# Mutations in a minibinder against an Alginatibacterium sediminis phosphatase

The site on this Alginatibacterium sediminis phosphatase posed a problem of mixed chemistry: isoleucine side chains lay among polar groups, exposed backbone and charges of both signs. A 65-residue minibinder had to cover the nonpolar surface without stranding the polar groups. All structures and effects on binding were computed, not measured.

Target sequence: MSSVIVSQHPIYELTINSESSLFLGPCPGTKDVDLVTSLQDIIHRHCSAVISLITSEEMDKCSVQDLGPQSSTIGMQWFHLPIEDDTVPNAQTMQRFNEVLPRIKQLLAGSENVFIHCMGGSGRTGLIAALILKELGWSDDKAMDAIKHVRPNAFRQIEQQNFVKAYQPKT

Starting binder: LTKEELLSYSLRYLKRAPPDMTPEEFKAKVKEHIARMKEYVEKHPHLKEQFSEQDFEDFYKEVMS

Backbone model:
């Protein structure tokens, strides 16, 4: 009666195609599941990368400063794209996003999955997920609708919606 | 993680080195990652019992082949 996959950390799947998914969720190590166990749950979903959207200050507050090193140790790429809570990415974060985006697309094209989180796994997480989906050819409406299906609280901030709509894919 | 999972995830991770990485940079990355694997193994008693130094030597050879 217990365990299917003993996925104790909340992880929500957004299917991209028959081969790959984005996984969305709250910050590993903050939902009554320690950091190591949370990351094991994530890699067991065939994720090969973790995108962390919380700030270094948030990592300090939640004692998850080891998120990057621990991800790498078990075999996931770690990308840190900090966004202040309830806001949009600044210029520095968008520069980092543009730098790592080719790698993200390469992983997804290779039938790998990517985990994206902020603190709660909805607002900032939905924003970055939408940008990635637009880079894969999705319209902004399709991307935001799909994200809201798995994270109903996504896109409650009008600035975040407007940011996604204004984003011009590099493809 | 199981022993097999740690080895297979690590192999996949290292085989995805960026295409512009020099052989020297890749060798350093591999050695650094093996050090991290050893630390992970030390912190998990079930893995500590299953790994020997030979396992890490064999892994290194497989990555570099």
């Amino acid at each position: 009666m217990s365990s299917v996959i003993v996925s104790q950390h909340p992880i929500y799947e957004l299917t991209i195609n028959s081969e790959s998914s984005l996984f969305l969720g709250p910050c590993p190590g903050t939902k009554d599941v320690d950091l190591v166990t949370s990351l094991q749950d994530i890699i067991h979903r065939h994720c090969s990368a973790v995108i962390s959207l919380i700030t270094s200050e948030e990592m300090d507050k939640c004692s998850v400063q080891d998120l990057g090193p621990q991800s790498s140790t078990i075999g996931m790429q770690w990308f840190h794209l900090p966004i202040e809570d309830d806001t949009v990415p600044n210029a520095q974060t968008m520069q980092r996003f543009n730098e790592v985006l080719p790698r993200i697309k390469q992983l997804l094209a290779g039938s790998e999955n990517v985990f994206i989180h902020c603190m709660g796994g909805s607002g900032r997480t939905g924003l970055i997920a939408a940008l990635i989906l637009k880079e894969l050819g999705w319209s902004d409406d399709k991307a935001m609708d799909a994200i809201k299906h798995v994270r109903p609280n996504a896109f409650r901030q009008i600035e975040q919606q407007n940011f996604v709509k204004a984003y011009q894919p590099k493809t | 993680l199981t022993k097999e999972e740690l080895l297979s995830y690590s192999l996949r991770y290292l085989k995805r080195a960026p295409p512009d990485m020099t052989p020297e940079e890749f060798k350093a990355k591999v050695k650094e990652h093996i050090a991290r694997m050893k630390e992970y193994v030390e912190k998990h008693p079930h893995l500590k019992e299953q790994f020997s130094e030979q396992d890490f030597e064999d892994f290194y050879k497989e990555v570099m082949s």

Mutations always refer to the binder. Each variant was built on, and compared with, the working design, meaning the best one so far.

1. p.Tyr9Trp/p.Ser10Asp. On the first helix, Tyr9 had rested against target Ile43, and Ser10 had grazed target Thr73. The change was predicted to hurt binding greatly. No reliable complex emerged; extra ring bulk or a new charge at the interface may have been responsible.

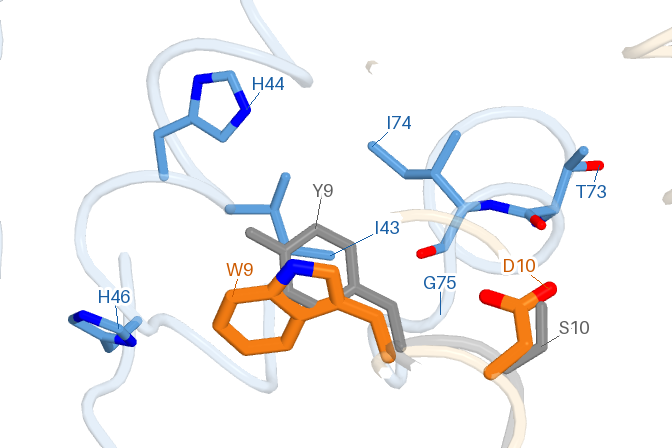
p.Tyr9Trp/p.Ser10Asp overlaid on the earlier pose near target Ile43 and Thr73, with old side chains gray, new ones orange and target residues blue. Throughout, dashed lines are the polar contacts of just the one model drawn; the text goes by what most predictions agree on, which may be fewer bonds.

2. p.Pro18Gln/p.His44Glu. Pro18, in the first helix, had no stable target contact; the binder's loop residue His44 had brushed target Val36 and Gln40. Computed against the working design, the outcome was positive for binding, and both mutations were kept. Gln18 stayed clear of the target and Glu44 only skimmed Gln40, but binder Asp20 gained a salt bridge to target Arg103. Removing proline may have let the helix settle, though neither mutation was isolated.

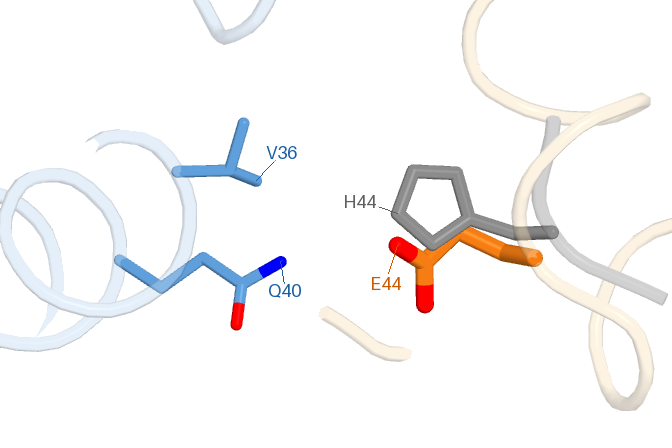
p.His44Glu beside target Val36 and Gln40.

3. p.Glu5Asp/p.Arg12Glu. In the first helix, Glu5 had hydrogen-bonded to target His44, and Arg12 had formed a salt bridge with target Glu112. The predicted binding verdict was much worsened. The binder could not be placed with confidence, plausibly because Glu12 set one carboxylate against another.

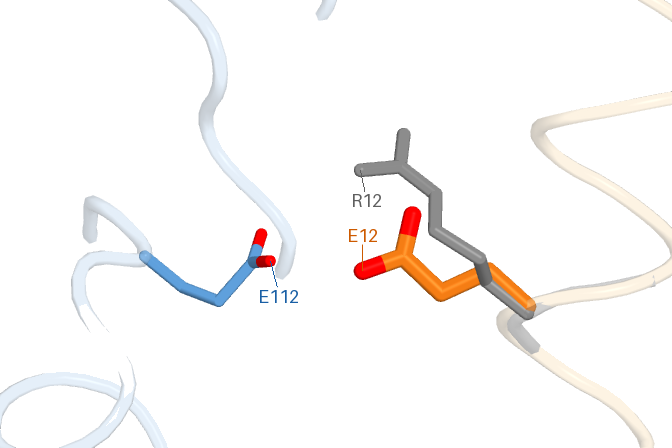
p.Arg12Glu overlaid on the earlier pose near target Glu112.

4. p.Tyr13Met/p.Arg16Tyr. Tyr13 had covered target Ser72, Gly75, Met76 and Gln77; Arg16, a helical turn further on, had met target Leu107 and paired with Glu112. The variant was classified as strongly affinity-reducing in the prediction. Its pose was uncertain, perhaps because it gave up both a broad, flat ring and a salt bridge.

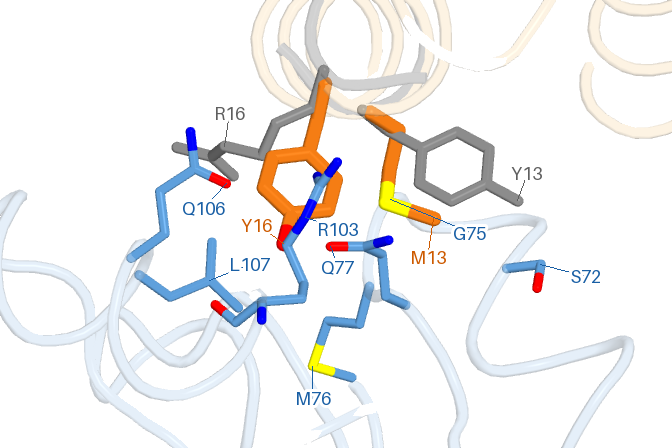
p.Tyr13Met/p.Arg16Tyr overlaid on the earlier pose near target Gly75, Gln77 and Leu107.

5. p.Glu5Met/p.Ser10Thr/p.Asp20Glu. Glu5 had bonded to target His44, Ser10 had grazed target Thr73, and Asp20 had paired with target Arg103. The change was predicted to help binding, and all three were carried forward. Met5 only brushed His44, Glu20 kept the salt bridge, and Thr10 and binder Leu6 now leaned on target Ile74. Binder Leu1 lost contact with target Gln40 and His44, and binder Arg16 with target Leu107. Better burial of Ile74, aided by threonine's methyl group, may have outweighed those losses.

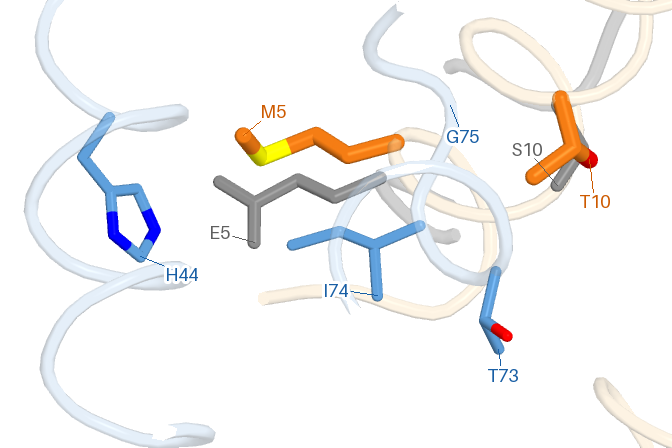
p.Glu5Met/p.Ser10Thr beside target His44, Thr73 and Ile74.

6. p.Leu1Trp/p.Arg12Ile/p.Glu20Arg. The N-terminal Leu1 had touched target Ile74, while Arg12 and Glu20 had paired with target Glu112 and Arg103, respectively. Relative to the working design, the computed outcome was strongly negative for binding. No dependable pose remained. Losing both charge pairs, with arginine now facing arginine, was a likely cause.

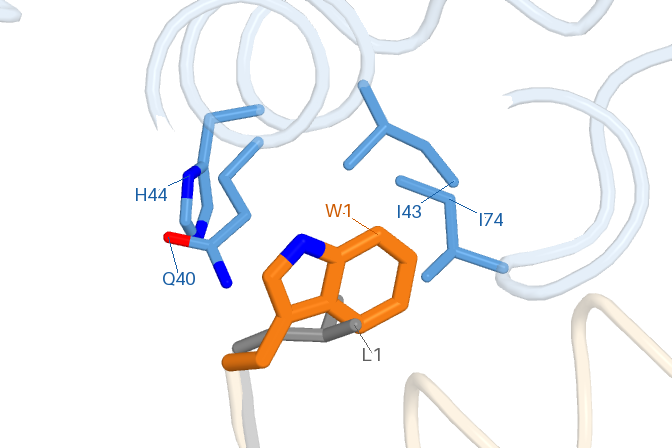
p.Leu1Trp overlaid on the earlier pose near target Gln40, His44 and Ile74.

7. p.Leu1His/p.Arg16Phe/p.Glu44His. Leu1 had lain against target Ile74, and Glu44 had skimmed target Val36 and Gln40. Arg16 had paired with target Glu112 while sitting near the like charge of target Arg103. Predicted binding worsened sharply, and the placement became unreliable. Any relief of repulsion apparently failed to offset the lost salt bridge or the other mutations.

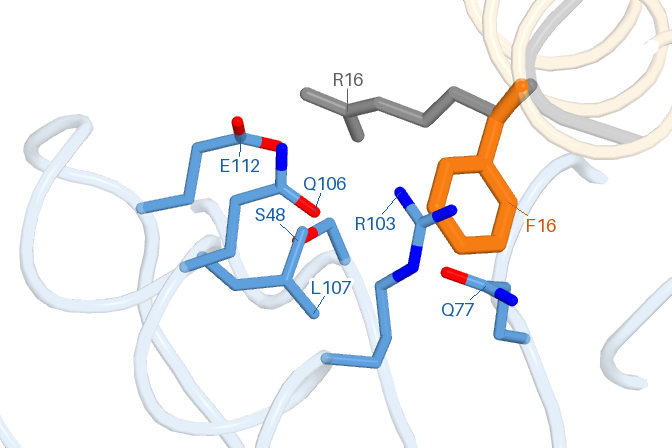
p.Arg16Phe overlaid on the earlier pose near target Arg103, Leu107 and Glu112.

8. p.Tyr9Thr/p.Met37Tyr/p.Glu44Tyr. Tyr9 had rested on target Ile43, Met37 in the second helix had grazed target Thr73, and Glu44 had brushed target Val36 and Gln40. The prediction classed this variant as severely affinity-reducing. No clear binding mode was found; threonine may have been too short to replace the ring, or the added tyrosines too bulky.

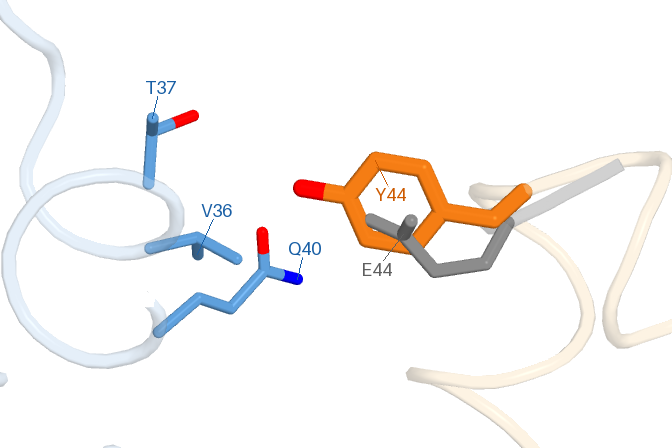
p.Glu44Tyr overlaid on the earlier pose near target Val36, Thr37 and Gln40.

9. p.His33Thr/p.Glu44Leu. His33, on the second helix, had lain against target Thr73, and Glu44 had lightly met target Val36 and Gln40. The change was expected to hurt binding badly. The complex was poorly defined. Threonine may not have reached Thr73, and leucine offered Gln40 no polar partner.

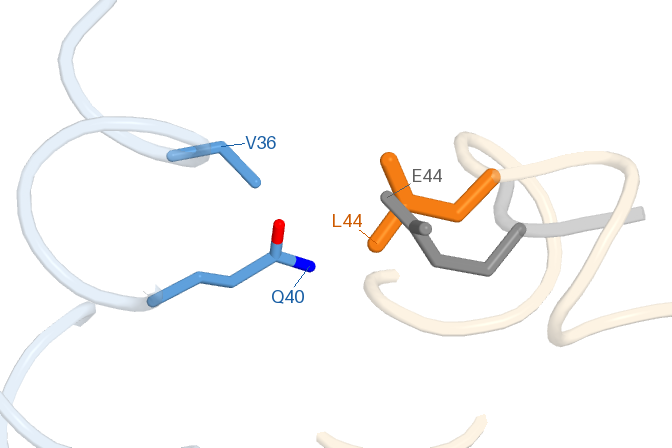
p.Glu44Leu beside target Val36 and Gln40.

10. p.Arg12His/p.Tyr13Phe/p.Glu20Leu. Arg12 and Glu20 had paired with target Glu112 and Arg103. Tyr13 had hydrogen-bonded to target Ser72 and covered Gly75 through Gln77. Computed against the working design, the outcome was heavily negative for binding. The pose was unresolved, plausibly because three polar anchors were removed together.

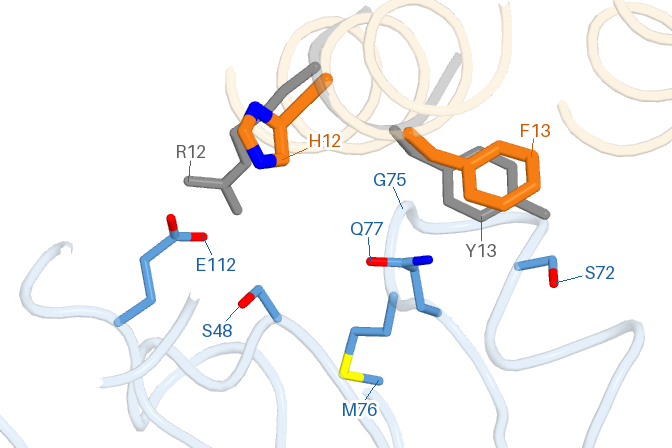
p.Arg12His/p.Tyr13Phe overlaid on the earlier pose near target Ser72, Gln77 and Glu112.

11. p.Thr10Gly/p.Tyr13Glu/p.Tyr40Trp. Thr10 had touched target Ile74, and Tyr13 had spanned target Ser72 and Gly75 through Gln77. On the second helix, Tyr40 had bonded to target Gln40 and covered Thr73 and Ile74. The modelled binding verdict was far worse, with no trustworthy placement. Glycine and glutamate probably stripped away nonpolar cover, and tryptophan lacked the hydroxyl.

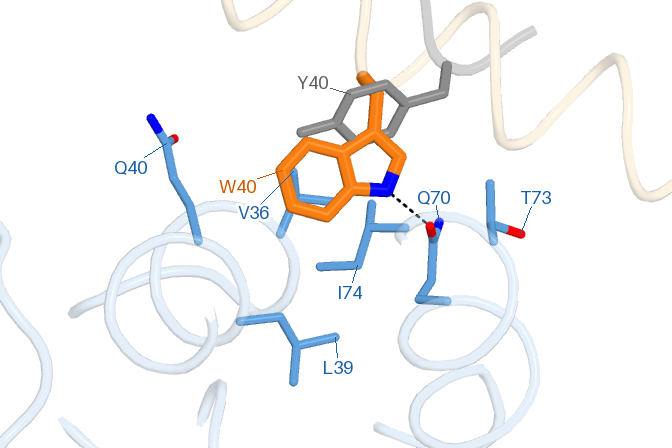
p.Tyr40Trp beside target Gln40, Thr73 and Ile74.

12. p.Leu1Met/p.Tyr9Arg. Leu1 and Tyr9 had contacted target Ile74 and Ile43, respectively. The variant was classified as greatly reducing predicted affinity. It found no convincing pose, possibly because a flexible, charged arginine replaced the ring's fit against isoleucine poorly.

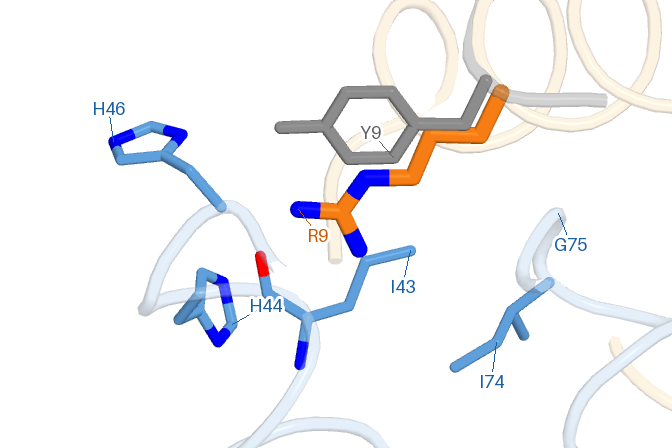
p.Tyr9Arg overlaid on the earlier pose near target Ile43, His44 and His46.

13. p.Lys29Phe/p.Ser52Ala. Neither Lys29, in the second helix, nor Ser52, in a loop, had made lasting target contact. The change was predicted to help binding and entered the working design. Both new residues also stayed off the target, but binder Tyr9 gained a hydrogen bond to target His46, and binder Leu1 moved from target Ile74 to Gln40. The effect was presumably indirect; the contacts did not explain how it arose.

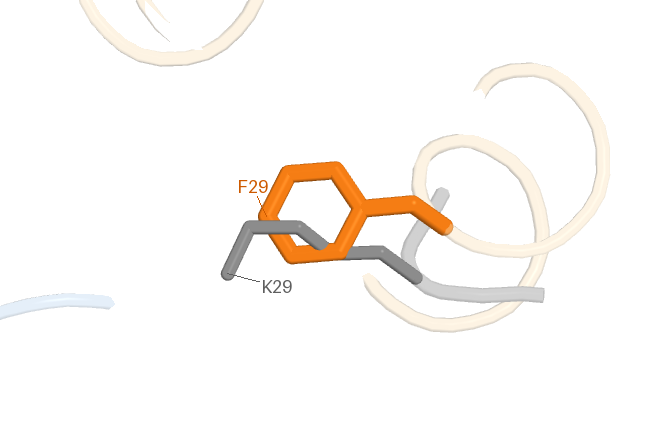
p.Lys29Phe, with no target residue close enough to be drawn.

14. p.Leu1Ile/p.Tyr13Phe. Leu1 had touched target Gln40 and made a backbone hydrogen bond with target His44; Tyr13 had bonded to target Ser72. Against the working design, the computed outcome was negative for binding. Ile1 met target Gln40, Ile43 and Ile74, and Phe13 kept tyrosine's ring contacts, but both hydrogen bonds disappeared. Extra nonpolar contact apparently did not repay them.

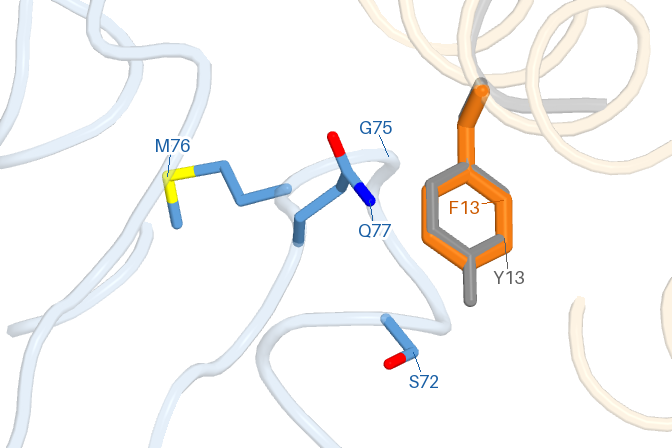
p.Tyr13Phe beside target Ser72, Gly75, Met76 and Gln77.

15. p.Leu6Ile/p.Arg12Leu. Leu6, in the first helix, had leaned on target Ile74, and Arg12 had lain along target Glu112 in a salt bridge. Predicted binding worsened. Ile6 kept its contact and binder Tyr9 added contacts with target His46 and Gly75, but Leu12 no longer engaged the target. The missing charge pair was the likelier cause.

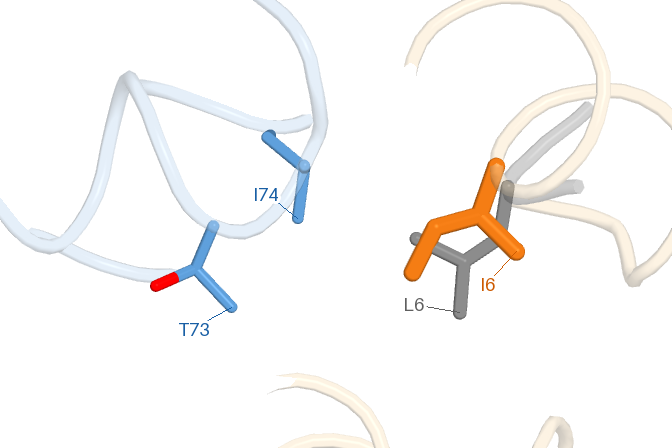
p.Leu6Ile beside target Thr73 and Ile74.

16. p.His33Asn/p.Tyr40Phe. His33 had rested on target Thr73; Tyr40 had covered target Val36, Thr73 and Ile74 and bonded to Gln40. The prediction classed the variant as strongly affinity-reducing. The binder shifted: Asn33 and Thr10 hydrogen-bonded to Thr73, while Phe40 left it, touching Val36, Gln40 and Ile74 with a backbone bond to Gln40. Binder Tyr9 slid from target Ile43 to Ile74 and Gly75, and binder Leu1 and Met5 lost target Gln40 and His44. The original pair may have held the helices in register.

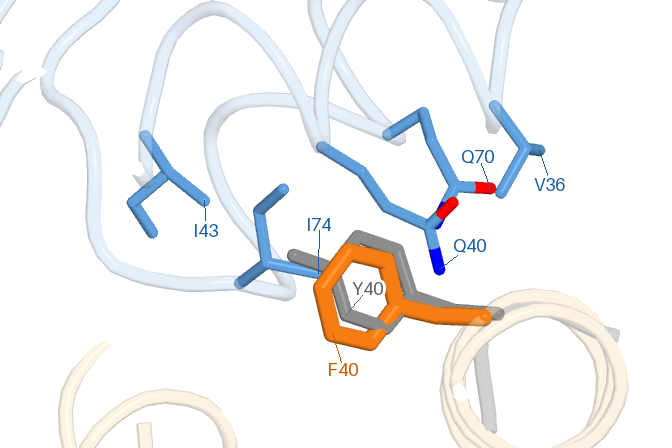
p.Tyr40Phe near target Val36, Gln40 and Ile74, with the old binder overlaid on the new pose.

17. p.Leu1Tyr/p.Tyr9Trp. Leu1 had engaged target Gln40 and His44, and Tyr9 had rested on target Ile43 and bonded to His46. The change was predicted to hurt binding severely. No credible complex formed, perhaps because the larger rings did not fit or the hydroxyl at position 9 was missed.

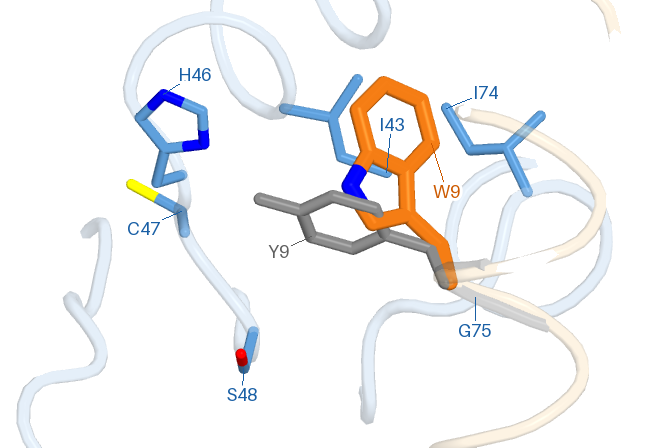
p.Tyr9Trp overlaid on the earlier pose near target Ile43, His46 and Gly75.

Variant 13 was the best overall, with a confidently modelled interface and far better predicted binding than the start. It carried p.Glu5Met/p.Ser10Thr/p.Pro18Gln/p.Asp20Glu/p.Lys29Phe/p.His44Glu/p.Ser52Ala.

Final binder: LTKEMLLSYTLRYLKRAQPEMTPEEFKAFVKEHIARMKEYVEKEPHLKEQFAEQDFEDFYKEVMS

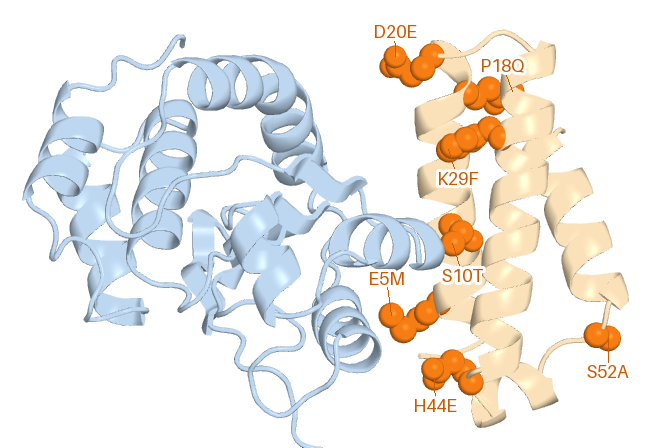
The final complex, with the target pale blue, the binder pale orange and side chains differing from the start as orange spheres.

Every variant combined mutations, so preferences at single positions remained inferences. The predictions favored tyrosines that combined ring contact with hydrogen bonding: binder Tyr9 at target Ile43 and His46, Tyr13 at target Ser72 and Gly75 through Gln77, and Tyr40 at target Val36, Gln40, Thr73 and Ile74. Around them, modest side chains completed the cover: binder Leu1 at target Gln40, Met5 at Ile43 and His44, Leu6 and Thr10 at Ile74, and His33 at Thr73.

They also favored binder Arg12 and Arg16 opposite target Glu112, and binder Glu44, which ultimately hydrogen-bonded to target Gln40. An acid at binder position 20 was retained, although its bridge to target Arg103 was not among the final contacts. The changes to avoid, on these predictions, were removing or reversing those charges, replacing the tyrosines even with other aromatics, and putting a ring at position 1.